A lone tyrosine, the only aromatic residue at the site, sits on a strand among isoleucines and prolines. It belongs to our target, a DUF4237 domain-containing protein from Eubacteriales.

Target: MLGRLLSGKAIGTDELVVRDTKFLDADENIDWEKWAPNGGRVPGTIKENQTIPAGTIIDRYGSQWGKYTSPAGVPYEQRALPYIENPNAYHKYEVLKPIDNVTISEIAPAFEQVGAGIQYELPNNIKKLKELDYIKEIK

Starting nanobody: QLQLVESGGGLVQAGGSMRLSCAASRNFFDIYVGWHRQAPGKQRELVAKIFVAFTTYADSVKGRFTISRDNTKNTVYLQMNSLKVEDTAVYYCAAFDYSPNRDYWGQGTQVTVSS

This is the structural model for those sequences.
Amino acid sequence: MLGRLLSGKAIGTDELVVRDTKFLDADENIDWEKWAPNGGRVPGTIKENQTIPAGTIIDRYGSQWGKYTSPAGVPYEQRALPYIENPNAYHKYEVLKPIDNVTISEIAPAFEQVGAGIQYELPNNIKKLKELDYIKEIK
Amino acid sequence: QLQLVESGGGLVQAGGSMRLSCAASRNFFDIYVGWHRQAPGKQRELVAKIFVAFTTYADSVKGRFTISRDNTKNTVYLQMNSLKVEDTAVYYCAAFDYSPNRDYWGQGTQVTVSS
Repeated sequence: MLGRLLSGKAIGTDELVVRDTKFLDADENIDWEKWAPNGGRVPGTIKENQTIPAGTIIDRYGSQWGKYTSPAGVPYEQRALPYIENPNAYHKYEVLKPIDNVTISEIAPAFEQVGAGIQYELPNNIKKLKELDYIKEIK
Repeated sequence: QLQLVESGGGLVQAGGSMRLSCAASRNFFDIYVGWHRQAPGKQRELVAKIFVAFTTYADSVKGRFTISRDNTKNTVYLQMNSLKVEDTAVYYCAAFDYSPNRDYWGQGTQVTVSS
């Protein structure tokens, strides 16, 4: 049986590409422990068990399998991500009902980015929260 | 977009207390809101700011001033205790909103501390 290439997205895909190979470990995985210790959180700014109220707008550069978001509009460099900025990976969500058990912190400098933004670490990934009607994607 | 209305200023004797209020025209859960002041002939300076549960104070007011918020009323408060003559200034409510990365300013309210 001849295999067929199932085409992915054309130019402008939502793929995340590492900005510099020095951010990789020997296995070519992002070296989060070296570049973004403590989960990228600024010590002393971590507030656990917070509730994000309905009507809040949050965003993310990344797939719906992740749980790290920010207040919508945080500048890219303040997120301290290792990737080349990809607008096709950007997603914005409206909170439809209160989300409990959120960890909120300031973002430490990492991956040669300034940081200083805010992250919302959600209690579940985006896909699950959408399925449970906690959030919806908006433009 | 976001409108800020201060209230609560006026004349007070040294050692006294005063509370300023800043009412916002919409929900500000994830908006930085704070107070700045400007005394005659001086540069405007940050007094206090609050974001979610994070607070920051200028050294000159720590222990005397408390910033707080009531999200149900979209209002931020500045409780000023143990007031000194050098606290005399115009106090401005200010906010920063990541979307669209814009500052908003109130019109200011005069606080005068007499000896």

All structures and outcomes here are computed from models of the interface, not measured. Numbering is sequential along each chain, and residues are the binder's unless assigned to the target. Each trial alters the reference, the best design so far, whose binding loops are CDR1, CDR2 and CDR3.

Problem 1. What follows from asparagine in place of Asp30, lysine in place of Asn101 and threonine in place of Asp103?

Solution. Computed binding goes up, and all three stay. In CDR1, Asn30 still meets target Pro71 and adds hydrogen bonds to the target's Ile57 backbone and Tyr120. Its amide, unlike aspartate, can donate hydrogen bonds, which plausibly outweighs position 101 losing its bond to target Gly73.

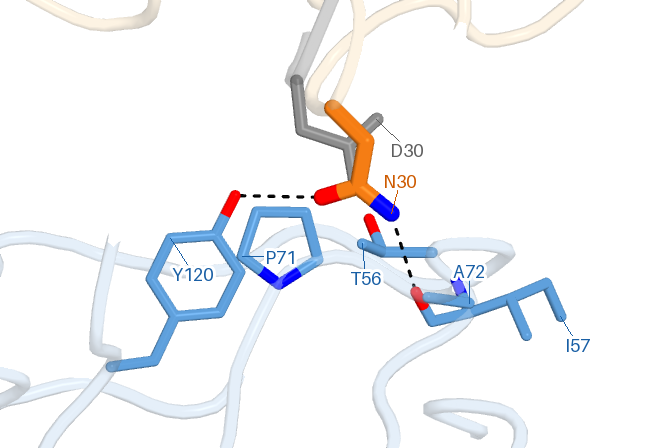
Asparagine (orange) in place of Asp30 (gray), with target Ile57, Pro71 and Tyr120 (blue). Each close-up shows one of several predicted models, with close polar atoms joined by dashes; some don't hold up in repeat predictions, and the text doesn't count them.

Problem 2. What about phenylalanine in place of Ile31, valine in place of both Phe51 and Ala53, and alanine in place of Ser99?

Solution. Computed binding rises, giving a new reference. In CDR2, Val53 reaches target Ile104 as well as Lys47, while Val52 largely takes over target Ile118 from position 51. Asn27 also gains contacts. Broader hydrophobic packing may help, but no substitution is isolated.

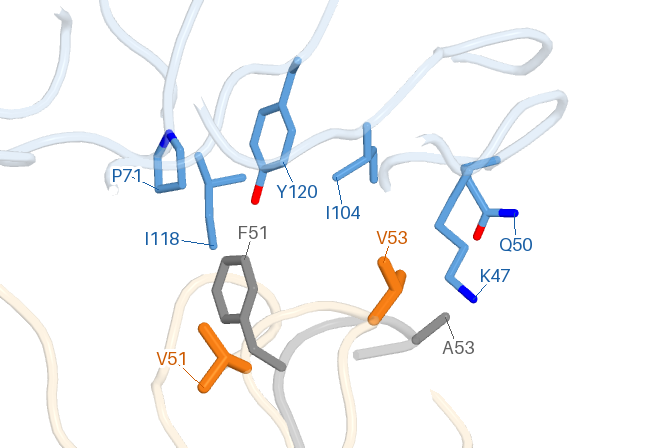
Valine in place of Ala53 and Phe51, with target Lys47, Ile104 and Ile118.

Problem 3. How do valine in place of Tyr32, serine in place of Thr56 and glutamate in place of Asp97 fare?

Solution. They raise computed binding and are kept. None holds a steady target contact, so the effect may be indirect: Val51 replaces Val52 against target Ile118, and Tyr98 settles against target Pro71.

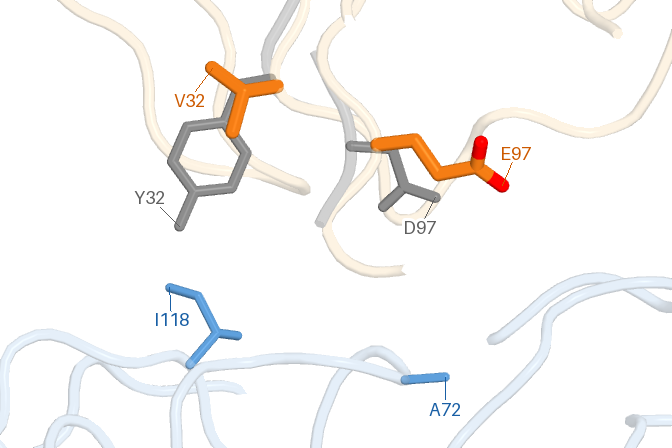
Valine in place of Tyr32 and glutamate in place of Asp97, with target Ala72 and Ile118.

Problem 4. What comes of aspartate in place of Asn27, glycine in place of Asn30, proline in place of Val52 and tyrosine in place of Phe54?

Solution. Computed binding goes down sharply. No reliable complex emerges, so the cause is uncertain, though glycine cannot supply Asn30's amide.

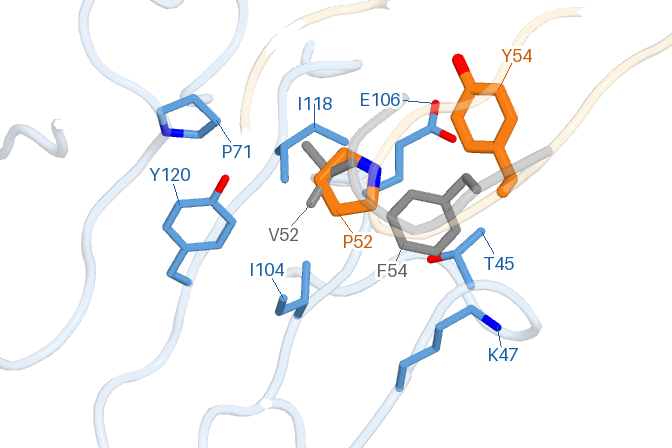
Tyrosine in place of Phe54 and proline in place of Val52, with target Ile104 and Tyr120.

Problem 5. And tyrosine in place of Asn27, tryptophan in place of Asn30 and histidine in place of Ala99?

Solution. Computed binding falls steeply, and the binder cannot be placed with confidence. Trading CDR1's hydrogen-bonding asparagines for bulky rings may spoil the fit.

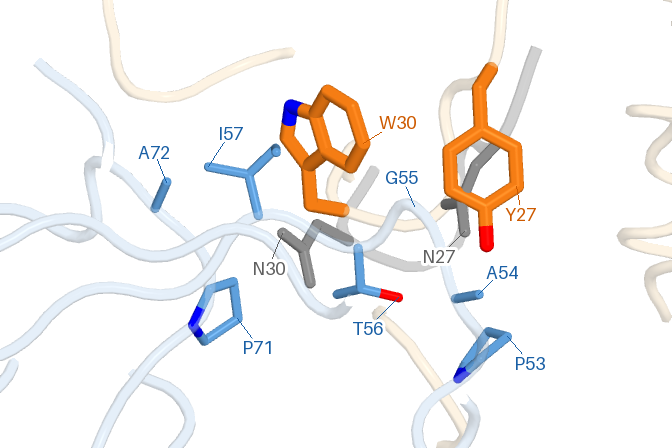
Tryptophan in place of Asn30 and tyrosine in place of Asn27, with target Thr56 and Ile57.

Problem 6. What happens with phenylalanine in place of Val51, proline in place of Val53, tyrosine in place of Phe96 and serine in place of Ala99?

Solution. Computed binding goes far down. The substituted positions keep their contacts, but Val52 leaves target Ile104 and Tyr120, and Tyr98 leaves target Pro71. Rigid proline or bulky phenylalanine may displace neighbouring Val52.

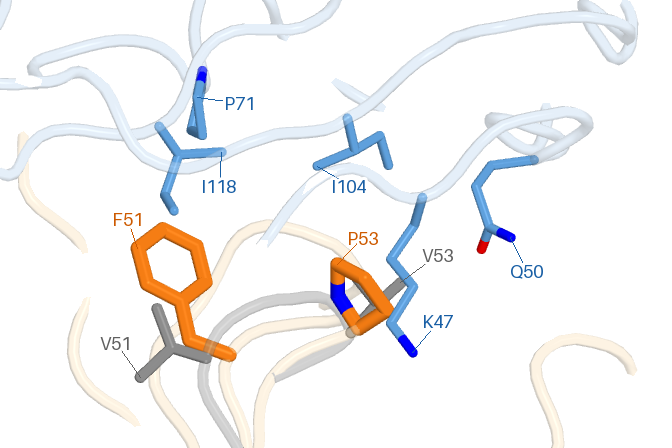
Proline in place of Val53 and phenylalanine in place of Val51, with target Ile104 and Ile118.

Problem 7. What of leucine in place of Val52, isoleucine in place of both Val53 and Tyr98, and tryptophan in place of Phe54?

Solution. A large drop in computed binding follows. Position 53 loses target Ile104, position 54 loses target Lys47 and Glu106, and Ile98 only grazes the target. The enlarged CDR2 residues may fit poorly together.

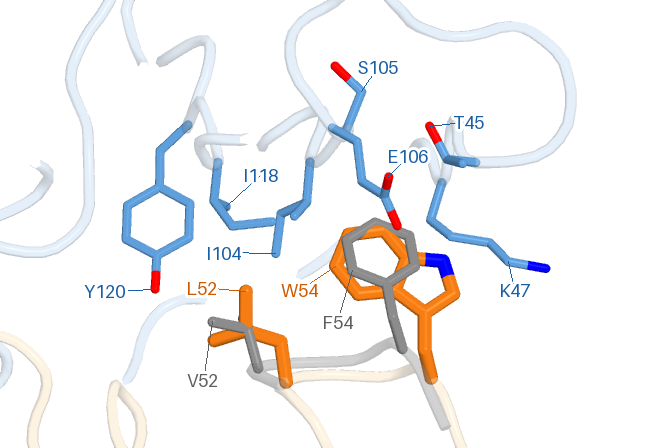
Tryptophan in place of Phe54 and leucine in place of Val52, with target Ile104 and Ile118.

Problem 8. How about valine in place of Asn27, alanine in place of Pro100 and threonine in place of Arg102?

Solution. Computed binding goes up, and this becomes the reference. Position 27 gives up its hydrogen bonds, but Val52 regains target Ile118 and Ala99 forms a backbone-to-backbone hydrogen bond with target Ala72. Removing proline may let CDR3 make that bond.

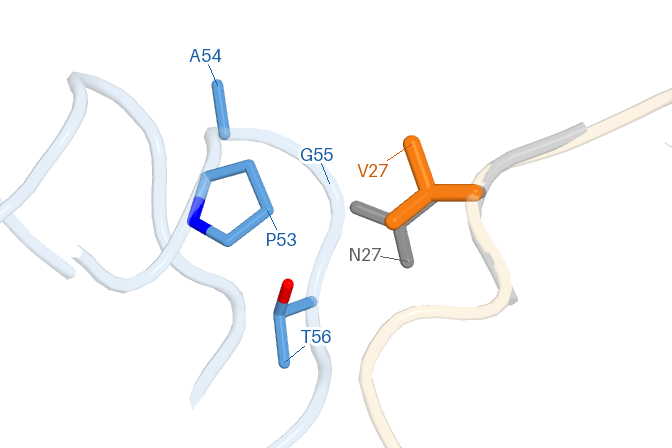
Valine in place of Asn27, with target Ala54, Gly55 and Thr56.

Problem 9. What results from tyrosine in place of Val27, valine in place of Asn30 and phenylalanine in place of Val51?

Solution. Computed binding plunges, leaving no trustworthy model. One possible reason is that valine's side chain cannot hydrogen-bond as Asn30's can.

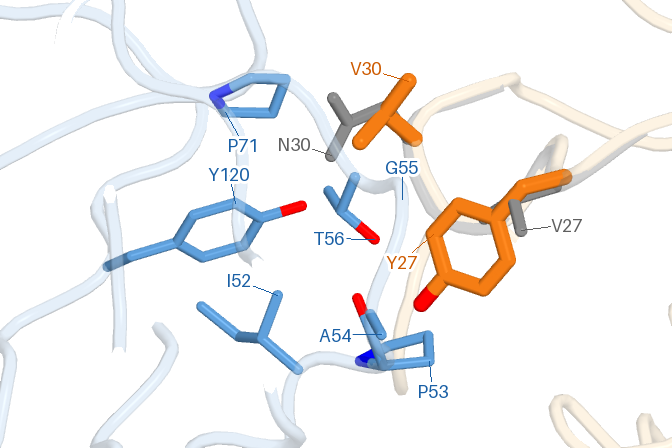
Valine in place of Asn30 and tyrosine in place of Val27, overlaid on the reference pose, with target Gly55 and Tyr120.

Problem 10. What about phenylalanine in place of Asn30, tryptophan in place of both Val51 and Ala99, and isoleucine in place of Val53?

Solution. Computed binding drops heavily. Without a dependable structure, crowding and the missing amide are only guesses.

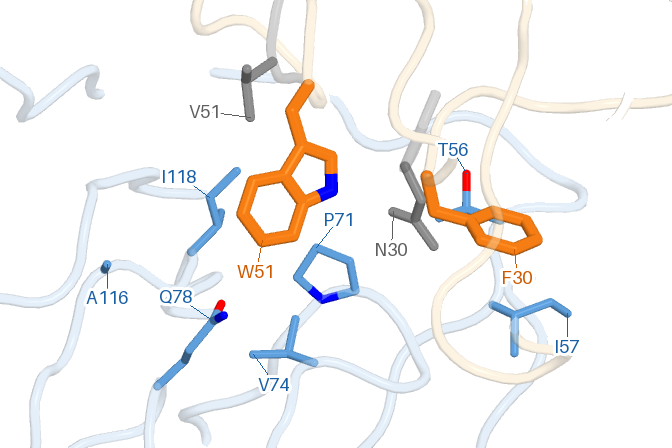
Phenylalanine in place of Asn30 and tryptophan in place of Val51, with target Pro71 and Ile118.

Problem 11. How do glutamate in place of Asn30, leucine in place of Val51 and threonine in place of Ala99 fare?

Solution. Computed binding goes down. Glu30 bonds to target Ile57 but not Tyr120, and Thr99 touches target Ala72 without the backbone bond. Either loss could matter.

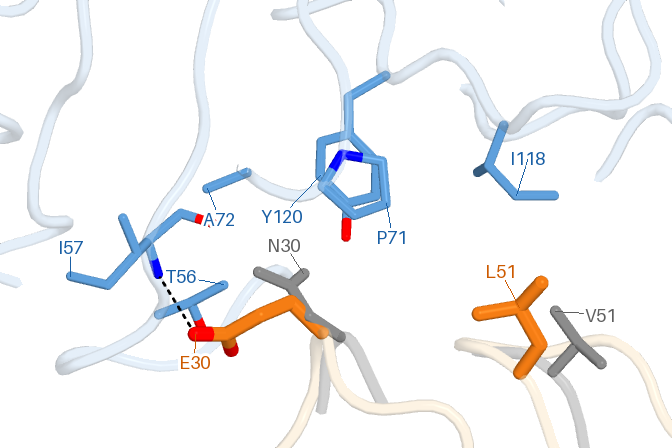
Glutamate in place of Asn30 and leucine in place of Val51, with target Ile57, Ile118 and Tyr120.

Problem 12. And asparagine in place of Val27, threonine in place of Asn30 and proline in place of Ala100?

Solution. Computed binding falls a long way, with no credible pose. Asn27 and Pro100 appear in earlier references, so suspicion rests on Thr30, polar but shorter and branched near the backbone.

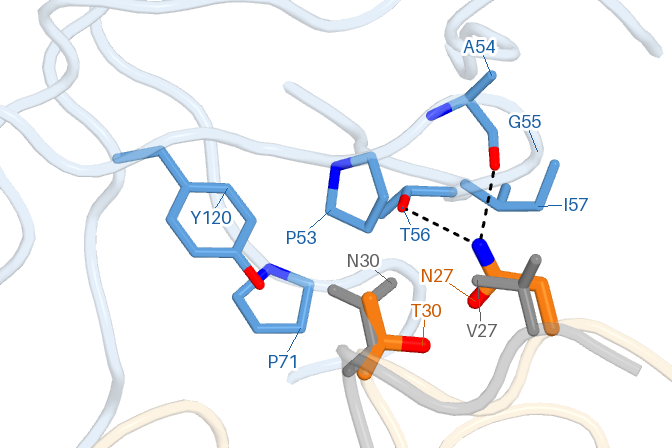
Threonine in place of Asn30 and asparagine in place of Val27, with target Ile57 and Tyr120.

Problem 13. What follows from tyrosine in place of Phe54, valine in place of Tyr98 and glutamine in place of Ala99?

Solution. Computed binding holds about level, and the reference stands. Tyr54 keeps the ring's packing and adds a hydrogen bond to the target's Thr45 backbone, perhaps offsetting the loss of Tyr98's packing and Ala99's bond.

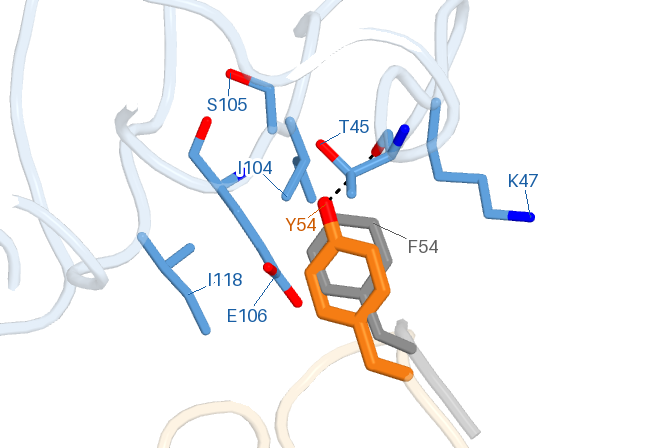
Tyrosine in place of Phe54, with target Thr45, Ile104 and Ile118.

Problem 14. What of asparagine in place of Val27, aspartate in place of Asn30 and phenylalanine in place of Tyr98?

Solution. Computed binding declines. Asn27 recovers its hydrogen bonds and Phe98 packs as tyrosine does, so a likely cause is Asp30 losing the bond to the target's Ile57 backbone.

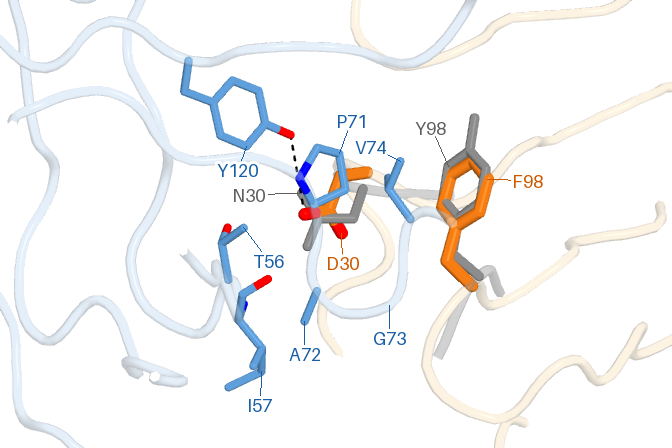
Phenylalanine in place of Tyr98 and aspartate in place of Asn30, with target Ile57, Pro71 and Val74.

Problem 15. What happens with isoleucine in place of Val53, histidine in place of Phe54 and phenylalanine in place of Tyr98?

Solution. Down goes computed binding. His54 bonds to the target's Thr45 backbone but loses target Lys47, Ile104, Glu106 and Ile118. The other two keep their contacts, which implicates the smaller, more polar ring.

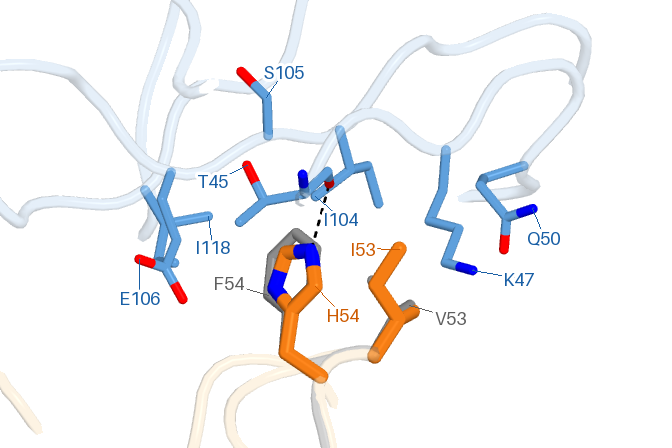
Histidine in place of Phe54 and isoleucine in place of Val53, with target Thr45, Lys47 and Ile104.

Problem 16. How about phenylalanine in place of Tyr98, serine in place of Ala99 and asparagine in place of Lys101?

Solution. Computed binding is essentially unchanged, so the reference stays. Phe98 slips off target Pro71 and Ser99 lacks the bond to target Ala72, suggesting that neither contact is essential.

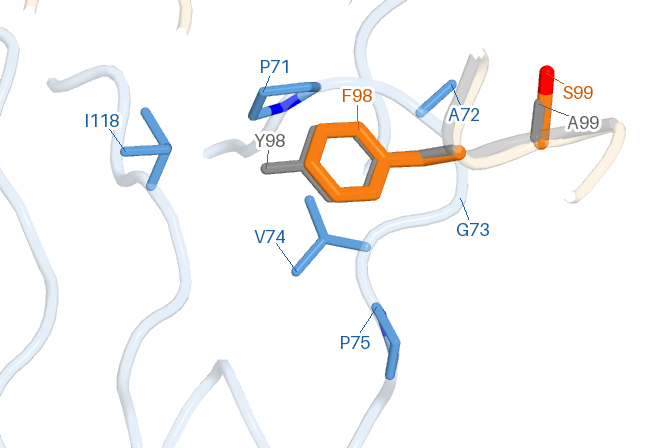
Phenylalanine in place of Tyr98 and serine in place of Ala99, with target Pro71, Ala72 and Gly73.

The best design comes from trial 8 and also carries the substitutions of trials 1, 2 and 3. Its computed binding is far above the start's, and its interface is confidently predicted.

Final design: QLQLVESGGGLVQAGGSMRLSCAASRVFFNFVVGWHRQAPGKQRELVAKIVVVFTSYADSVKGRFTISRDNTKNTVYLQMNSLKVEDTAVYYCAAFEYAAKTTYWGQGTQVTVSS

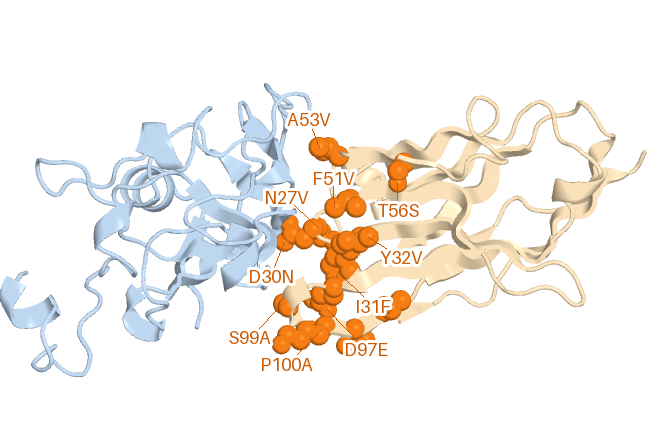
The final complex, with the target pale blue, the binder pale orange and side chains changed from the start as orange spheres.

Against this target, the predictions favor asparagine at binder position 30, bonded to the target's Ile57 backbone and Tyr120, with Phe29 packed alongside. Every trial that replaces Asn30 lowers computed binding, though always with other substitutions present. They also favor compact valines at 51 to 53 and phenylalanine, or possibly tyrosine, at 54, together covering target Ile104 and Ile118. CDR3 appears more forgiving, with an aromatic at 98 and alanine at 99 suiting the target's Pro71 to Val74 stretch. The predictions argue against losing the amide at 30, placing histidine at 54, and loading CDR2 with proline or several larger side chains.